# Designing a minibinder against an Actinomycetes HTH arsR-type domain-containing protein

Target sequence: MTTTTAPNAPSASAPSATTTTACCGITTPGGLTREQAETNATLLKAVADPVRLRLLSIIRDSEGGEACVCDLTPAVGLAQPTVSHHLKVLTEAGLIEREKRGTWAWFRVVPSRLEDVRSIFA

Starting binder: SLSDEEVVRHIDQGYLELEFLPEESREEQEALLARLEALKKQANPENAAIIQGMIDRARAIIAAQ

The two are predicted to dock like this:
Amino acid sequence: MTTTTAPNAPSASAPSATTTTACCGITTPGGLTREQAETNATLLKAVADPVRLRLLSIIRDSEGGEACVCDLTPAVGLAQPTVSHHLKVLTEAGLIEREKRGTWAWFRVVPSRLEDVRSIFA
Amino acid sequence: SLSDEEVVRHIDQGYLELEFLPEESREEQEALLARLEALKKQANPENAAIIQGMIDRARAIIAAQ
């Protein structure tokens, strides 16, 4: 952050970057807070798994953006306890939503939560 | 009665219900146990052993509350 002052000219500056003055004169104009980093890391950990990425893509690409658990297990080709665990992790992170329709659970992706993932790097 | 393939699909659903079981009411927890016991009776021996493991896990989860 520049501190150059032009005392005799009106400021014609573009939108000011956030400038803060710390007690030691250090300015930190950007970067995540500790809390933001922890929140983002938790969300990224939920997606950082090959099986979970595959499940997300399969559900997203299914008709209507939703899929029944009965179709997901064969599509992934893994032992069922592993698939169920991954679906719970995704559900707890808010990345997919579970709905029981009669006996069967259906899952759909939550678009705003996927946008949260994308925006970490925006 | 259910074919072996149909039993496997119900096993898949049961694993999913087990993952969420601690969050369910006692009534829903007992309903899962009843459904698993009924499913076990229709299963071939290999699947029946899998379902028994699911029943044991469900009972452990319920007992831990």
């Amino acid at each position: 952050m520049t501190t150059t002052t032009a005392p005799n000219a009106p400021s014609a500056s573009a939108p000011s970057a956030t400038t803060t003055t710390a007690c030691c004169g250090i300015t930190t104009p950007g970067g995540l807070t500790r809390e933001q980093a922890e929140t983002n890391a938790t969300l990224l950990k939920a997606v950082a798994d090959p099986v979970r990425l595959r499940l997300l893509s399969i559900i997203r690409d299914s008709e209507g953006g939703e899929a029944c658990v009965c179709d997901l297990t064969p599509a992934v080709g893994l032992a069922q306890p592993t698939v169920s665990h991954h679906l719970k992790v995704l559900t707890e992170a808010g990345l997919i939503e579970r709905e029981k329709r009669g006996t069967w659970a259906w899952f759909r992706v939550v678009p705003s939560r996927l946008e949260d993932v994308r925006s970490i790097f925006a | 009665s259910l074919s072996d393939e149909e039993v496997v699909r119900h096993i898949d659903q049961g694993y999913l219900e087990l993952e969420f079981l601690p969050e369910e009411s006692r009534e829903e927890q007992e309903a899962l146990l009843a459904r698993l016991e009924a499913l076990k009776k229709q299963a071939n021996p290999e699947n029946a052993a899998i379902i028994q493991g699911m029943i044991d896990r469900a009972r452990a989860i319920i007992a831990a509350q």

Every structure and binding outcome here was computed, and none was measured.

## Glu19Asp

Glu19, in the binder's first helix, lay against the target's Ser84, His85 and Lys88, making a backbone hydrogen bond with the lysine. Changing it to aspartate reduced predicted binding relative to the starting design, which remained the template, the best design so far. The mutant could not be placed reliably on the target. Aspartate keeps the charge but is a carbon shorter, so reach may matter here.

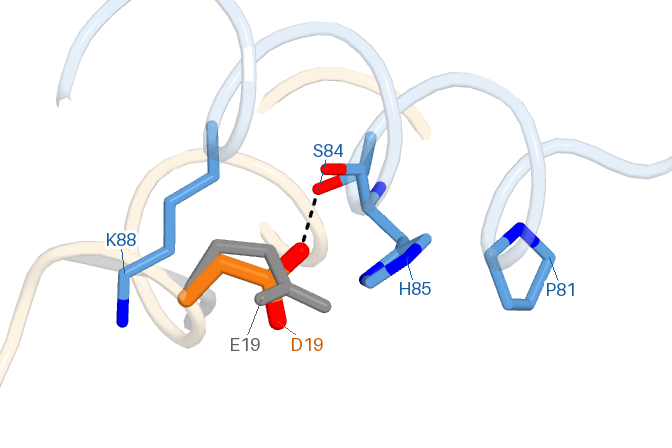
Glu19Asp beside the target's Ser84, His85 and Lys88, with the old side chain in gray, the new one in orange and target residues in blue. These views use one predicted model apiece and draw its polar contacts as dashes; the text counts only contacts that most of the models share.

## Leu16Phe

One turn earlier, the binder's Leu16 nestled among the target's Val69, Ser84, Leu87 and Phe107, with a backbone hydrogen bond to Ser84. With phenylalanine there, predicted binding was reduced and no dependable complex emerged. The ring may have been too bulky for the space.

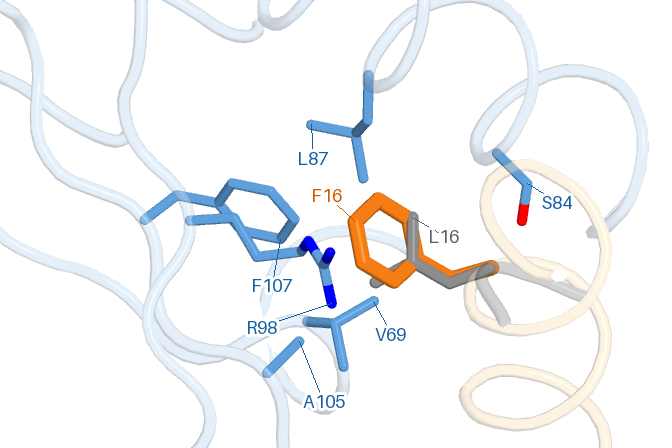
Leu16Phe among the target's Val69, Ser84, Leu87 and Phe107.

## Phe20Leu

The binder's Phe20 rested on the target's Lys88, Thr91 and Arg98. Leucine in its place reduced predicted binding and left the binder's position uncertain. An aromatic face can lie along lysine and arginine side chains and attract their positive charges, an advantage leucine probably could not match.

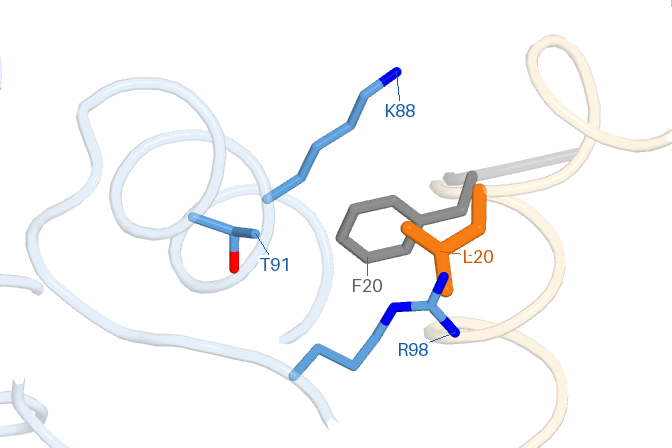
Phe20Leu overlaid on the template's pose, with the target's Lys88, Thr91 and Arg98.

## Leu16His

This mutant put histidine into Leu16's site between the target's Val69, Ser84, Leu87 and Phe107. Predicted binding was reduced, with no convincing docked arrangement. Like phenylalanine, histidine has a rigid ring, which may fit poorly here.

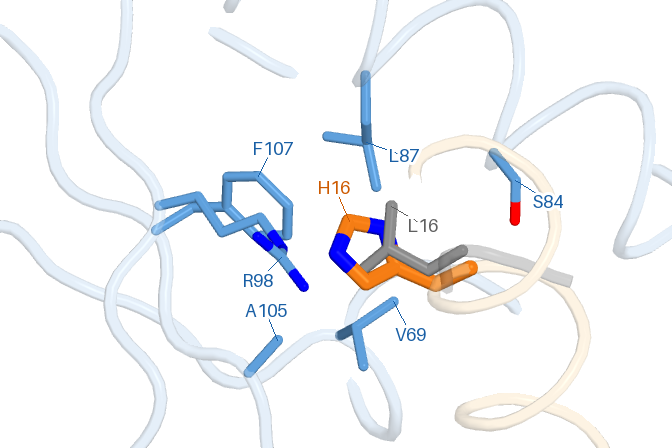
Leu16His with the target's Val69, Ser84, Leu87 and Phe107.

## Glu19Tyr

Tyrosine replaced the binder's Glu19 alongside the target's Ser84, His85 and Lys88. The substitution reduced predicted binding, and the complex could not be modelled with confidence. A broad ring may be a poor stand-in for a slender, flexible polar chain.

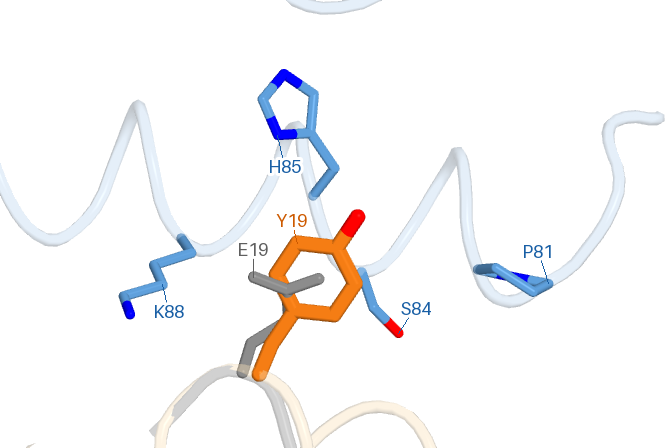
Glu19Tyr near the target's Ser84, His85 and Lys88.

## Leu16Ala

Here the binder's Leu16, in contact with the target's Val69, Ser84, Leu87 and Phe107, was trimmed to alanine. Predicted binding was again reduced, and no clear binding mode appeared. A lone methyl group presumably gave up leucine's contacts without offering anything in exchange.

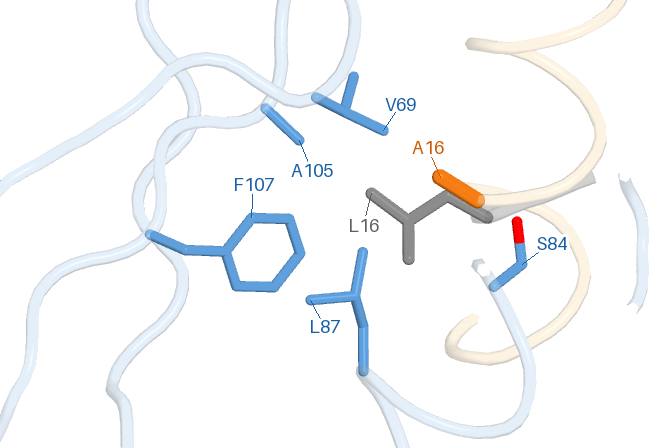
Leu16Ala facing the target's Val69, Ser84, Leu87 and Phe107.

## Glu23Asp

Near the end of the first helix, the binder's Glu23 sat close to another negative charge, the target's Glu92. Shortening it to aspartate left predicted binding essentially unchanged, and the template was kept. Asp23 formed a salt bridge with the target's Lys88 but remained near Glu92, so any benefit may have been offset by repulsion.

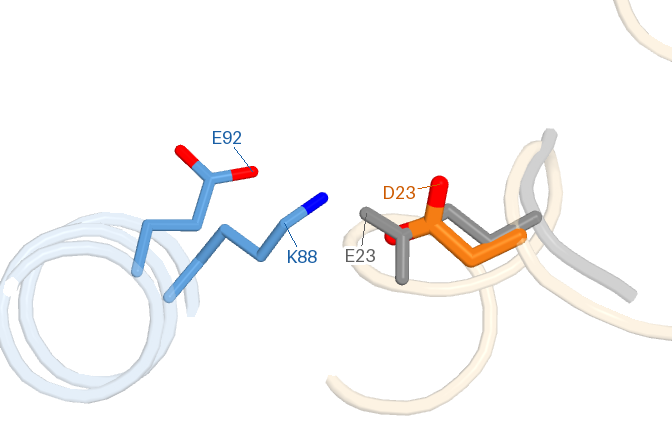
Glu23Asp with the target's Lys88 and Glu92.

## Asp12Ala

The binder's Asp12 touched the target's Thr73 and Gln80 and shared a backbone hydrogen bond with Gln80. Alanine there greatly improved predicted binding, and this mutant became the template.

Ala12 kept only the packing against Gln80, while elsewhere the binder's Glu17 gained a salt bridge to the target's Lys100. Pressing a carboxylate against neutral residues strips away water without supplying a countercharge, and alanine may have removed that cost. It also favors helices more than aspartate does.

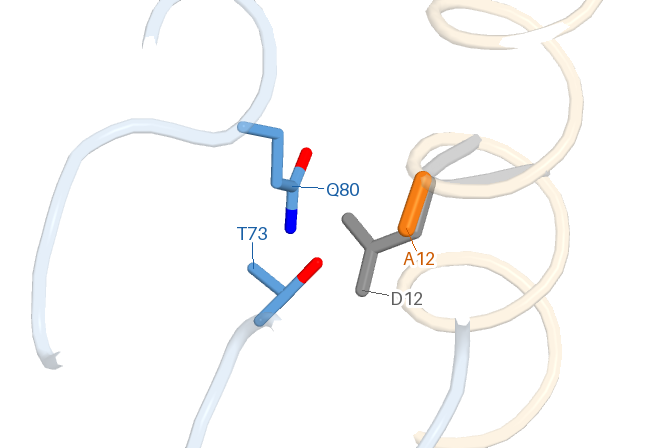
Asp12Ala beside the target's Thr73 and Gln80.

## Val8Ile + Tyr15Glu

In the first helix, the binder's Val8 only grazed the target's Gln80, whereas Tyr15 lay against Gln80 and Pro81. Swapping them for isoleucine and glutamate sharply reduced predicted binding, leaving no trustworthy complex. Aromatic rings stack well on proline, so losing the tyrosine is a plausible cause, though neither substitution was tried alone.

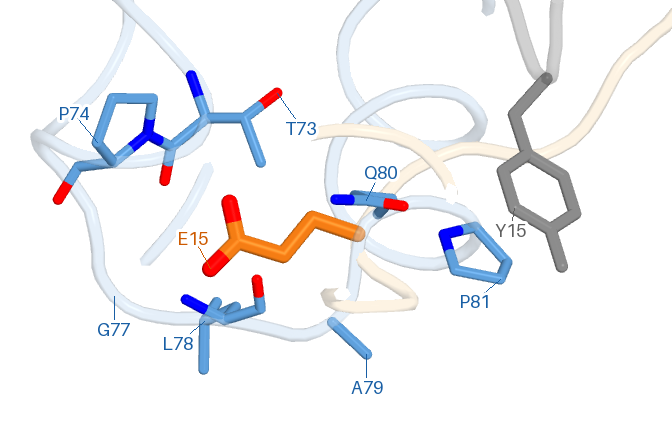
Tyr15Glu overlaid on the template's pose, near the target's Gln80 and Pro81.

## Glu19Arg

Arginine reversed the charge of the binder's Glu19, next to the target's Ser84, His85 and Lys88. Predicted binding was reduced compared with the Ala12 template.

Arg19 kept the same partners and the backbone hydrogen bond. The binder's Arg9 even gained a salt bridge to the target's Asp71, and Ala12 reached the target's Thr73. These contacts do not explain the decline, although a positive charge beside Lys88 may be unfavorable.

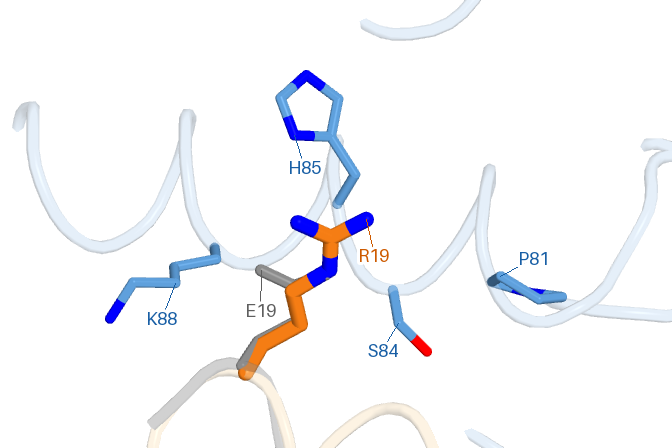
Glu19Arg with the target's Ser84, His85 and Lys88.

## Glu23Met

Methionine removed the charge that the binder's Glu23 held near the target's Glu92. The result was reduced predicted binding. Met23 merely brushed Glu92, and the salt bridge from the binder's Glu17 to the target's Lys100 disappeared. Since aspartate had been tolerated, an acid here may be worth more near the target's Lys88 than it costs near Glu92.

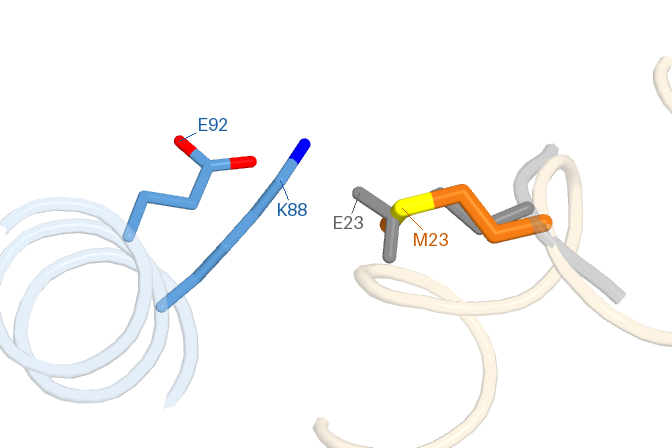
Glu23Met near the target's Lys88 and Glu92.

## Leu16Glu

This mutant placed glutamate where the binder's Leu16 met the target's Val69, Ser84, Leu87 and Phe107. Predicted binding was reduced, so the template stood.

Glu16 kept Val69, Phe107 and the backbone hydrogen bond to Ser84, gave up packing with Ser84 and Leu87, and reached the target's Ala105 and Arg98, forming a salt bridge with the arginine. The binder's Gln13 also came to rest on the target's Thr103. The site could evidently house an acid, but the new ion pair perhaps did not repay the cost of tucking in this long, charged chain.

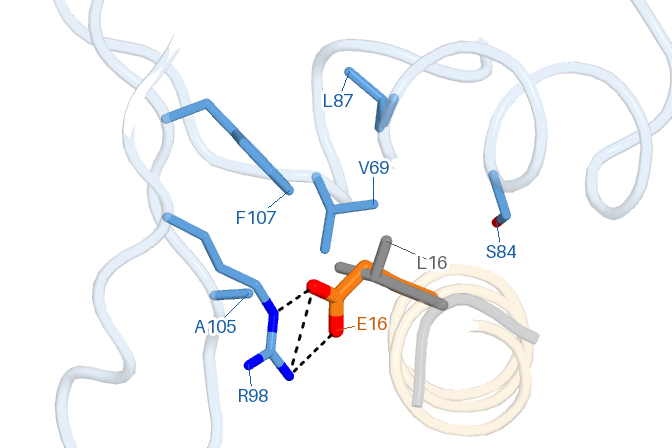
Leu16Glu among the target's Val69, Arg98, Ala105 and Phe107.

## Phe20Gln

Glutamine took over from the binder's Phe20 on the target's Lys88, Thr91 and Arg98. Predicted binding was heavily reduced, with no reliable placement. Neither a polar amide nor the earlier leucine had replaced the ring successfully, suggesting that its flat surface mattered.

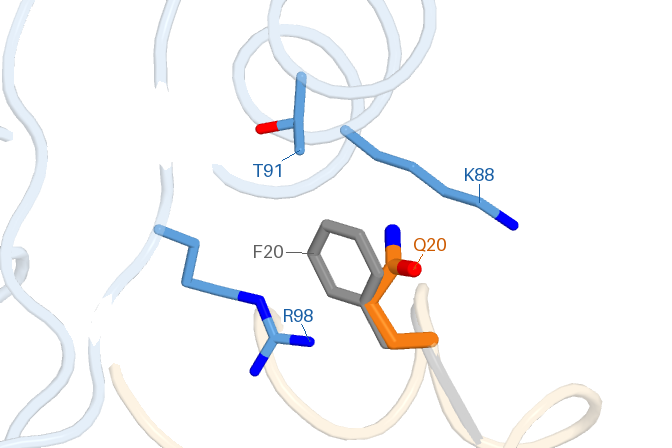
Phe20Gln overlaid on the template's pose, with the target's Lys88, Thr91 and Arg98.

## Phe20Val + Glu24Tyr

Both positions touched the target's Arg98: the binder's Phe20, which also covered Lys88 and Thr91, and Glu24, which made a salt bridge from the loop after the first helix. Valine and tyrosine in their places greatly reduced predicted binding, and the docking became uncertain. Losing either the ring or the ion pair could have been responsible.

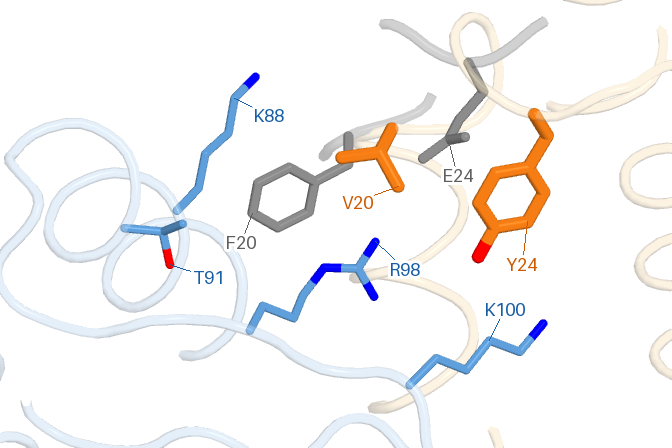
Phe20Val + Glu24Tyr near the target's Lys88, Thr91, Arg98 and Lys100.

## Val8Tyr + Phe20Leu

Tyrosine replaced the binder's Val8, at the fringe of the target's Gln80, while leucine replaced Phe20 over Lys88, Thr91 and Arg98. A large reduction in predicted binding followed, without a credible complex. Phe20Leu had already been unfavorable on the starting design. Tyr8 did not rescue it, and its own effect remained unknown.

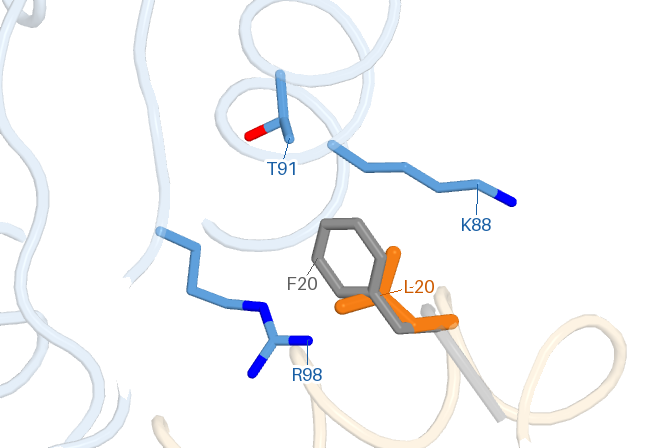
Phe20Leu against the target's Lys88, Thr91 and Arg98.

## Glu17Asp + Glu19Gln

The binder's Glu17, paired with the target's Lys100, was shortened to aspartate, and Glu19, against Ser84, His85 and Lys88, became glutamine. Together they improved predicted binding, and both joined Ala12 in the new template.

Asp17 preserved the salt bridge. Gln19 let go of His85 but kept Ser84, Lys88 and the backbone hydrogen bond. The binder's Val8 gained a backbone hydrogen bond with the target's Gln80, while hydrogen bonds from Gln13 to the target's Thr103 and from Leu16 to Ser84 were lost.

Unlike aspartate, tyrosine or arginine, glutamine keeps glutamate's size and shape, which may be what position 19 needs. The contacts offer no clear reason for the gain, and neither substitution can be credited alone.

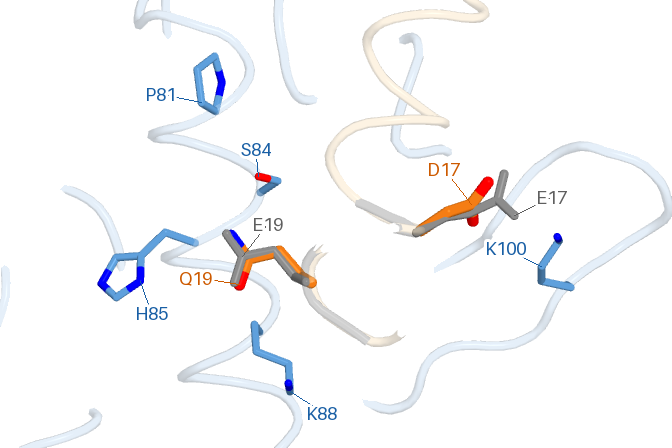
Glu17Asp + Glu19Gln with the target's Ser84, His85, Lys88 and Lys100.

## His10Gln + Glu23Gly

The binder's His10 leaned on the target's Trp104, and in this template Glu23 made a salt bridge with Lys88 while staying near Glu92. With glutamine and glycine at these positions, predicted binding was markedly reduced.

Gln10 still touched Trp104, but Gly23 made no lasting contact. The backbone hydrogen bond with the target's Gln80 moved from the binder's Val8 to Ala12, and Leu16 regained its bond to Ser84. Glycine removed an ion pair and tends to loosen helices, making it a likely contributor, though losing the histidine ring may also have mattered.

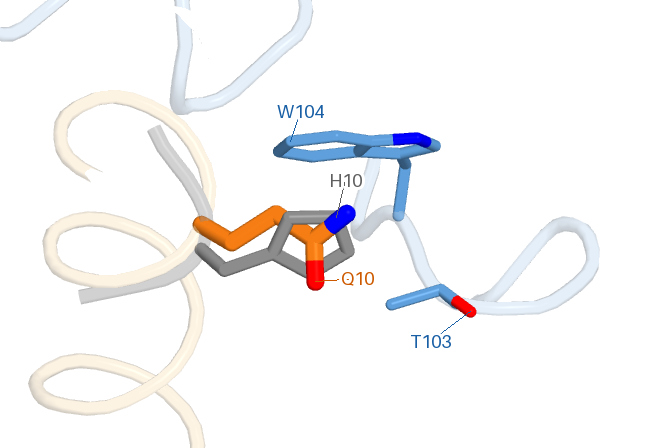
His10Gln beside the target's Thr103 and Trp104.

## Leu16Asp

The binder's Leu16, still packed among the target's Val69, Ser84, Leu87 and Phe107, was changed to aspartate. This improved predicted binding, and the mutant became the template.

Asp16 stayed against Val69 and Phe107, made a backbone hydrogen bond with Ser84 and formed a salt bridge with the target's Arg98. The binder's Asp17 also engaged Arg98, while Glu24 released it and Val8 lost its hydrogen bond to Gln80.

Aspartate branches at the same carbon as leucine, so it may fit where rings did not while offering a charge that alanine lacked. Glutamate had reached Arg98 too, but may have been too long. It was tried before Asp17 and Gln19 arrived, however, so the template could also explain the difference.

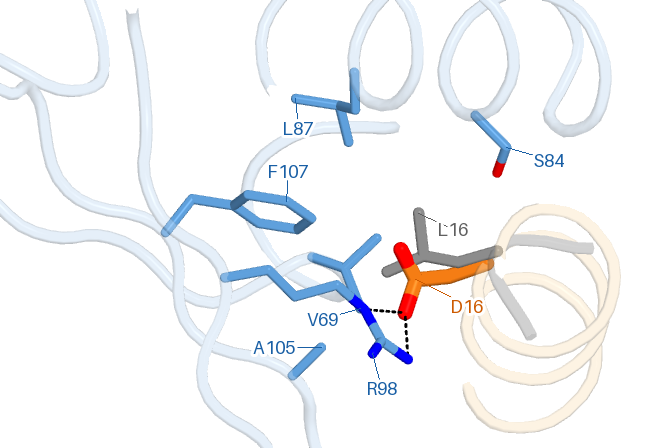
Leu16Asp among the target's Val69, Ser84, Arg98 and Phe107.

## Gln13Met

The binder's Gln13 touched the target's Val69, Thr103, Trp104 and Ala105, and hydrogen-bonded to the backbone of Ala105. Methionine there reduced predicted binding substantially. Met13 kept Trp104 and Ala105 and reached the target's Lys100, but lost Val69, Thr103 and the hydrogen bond. Glutamine's amide probably satisfied an exposed backbone group on the target's strand, which methionine does poorly.

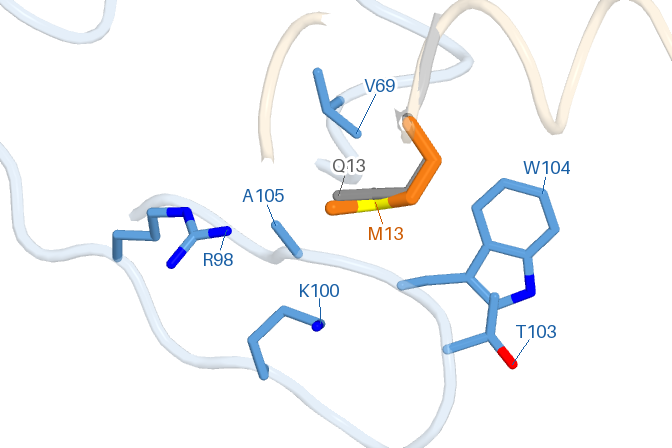
Gln13Met near the target's Lys100, Thr103, Trp104 and Ala105.

## What this target wants

The best design carried Asp12Ala + Leu16Asp + Glu17Asp + Glu19Gln. Its interface was modelled with confidence, and its predicted binding was greatly improved over the start.

Final binder: SLSDEEVVRHIAQGYDDLQFLPEESREEQEALLARLEALKKQANPENAAIIQGMIDRARAIIAAQ

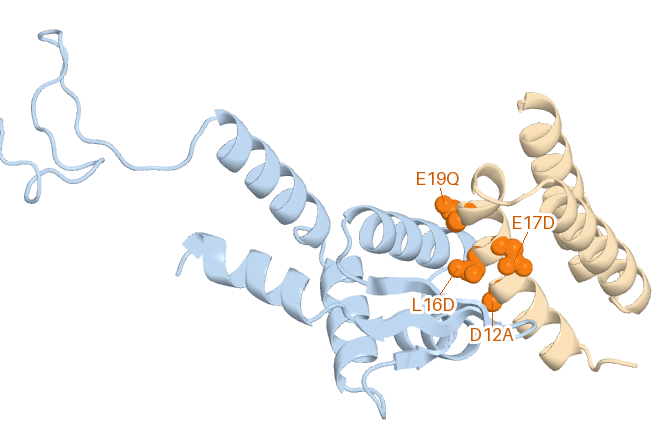
The final complex, with the target in pale blue, the binder in pale orange and side chains that differ from the start as orange spheres.

The predictions favored an interface carried by the binder's first helix. They preferred a small, neutral alanine at position 12 against the target's Gln80, a hydrogen-bonding glutamine at 13 for the backbone of Ala105, and an aromatic phenylalanine at 20 across Lys88, Thr91 and Arg98. Short acids at 16 and 17 suited the target's Arg98 and Lys100, and an acid at 23 suited Lys88. Position 19 did best with glutamine or glutamate. The binder's Arg9 and His10 on the target's Trp104, and Tyr15 on Gln80 and Pro81, also stayed in the interface, though none was changed alone.

The predictions argued against rings, alanine or glutamate at 16, against aspartate, tyrosine or arginine at 19, and against methionine at 13. They also disfavored giving up the ring at 20 or the acid at 23.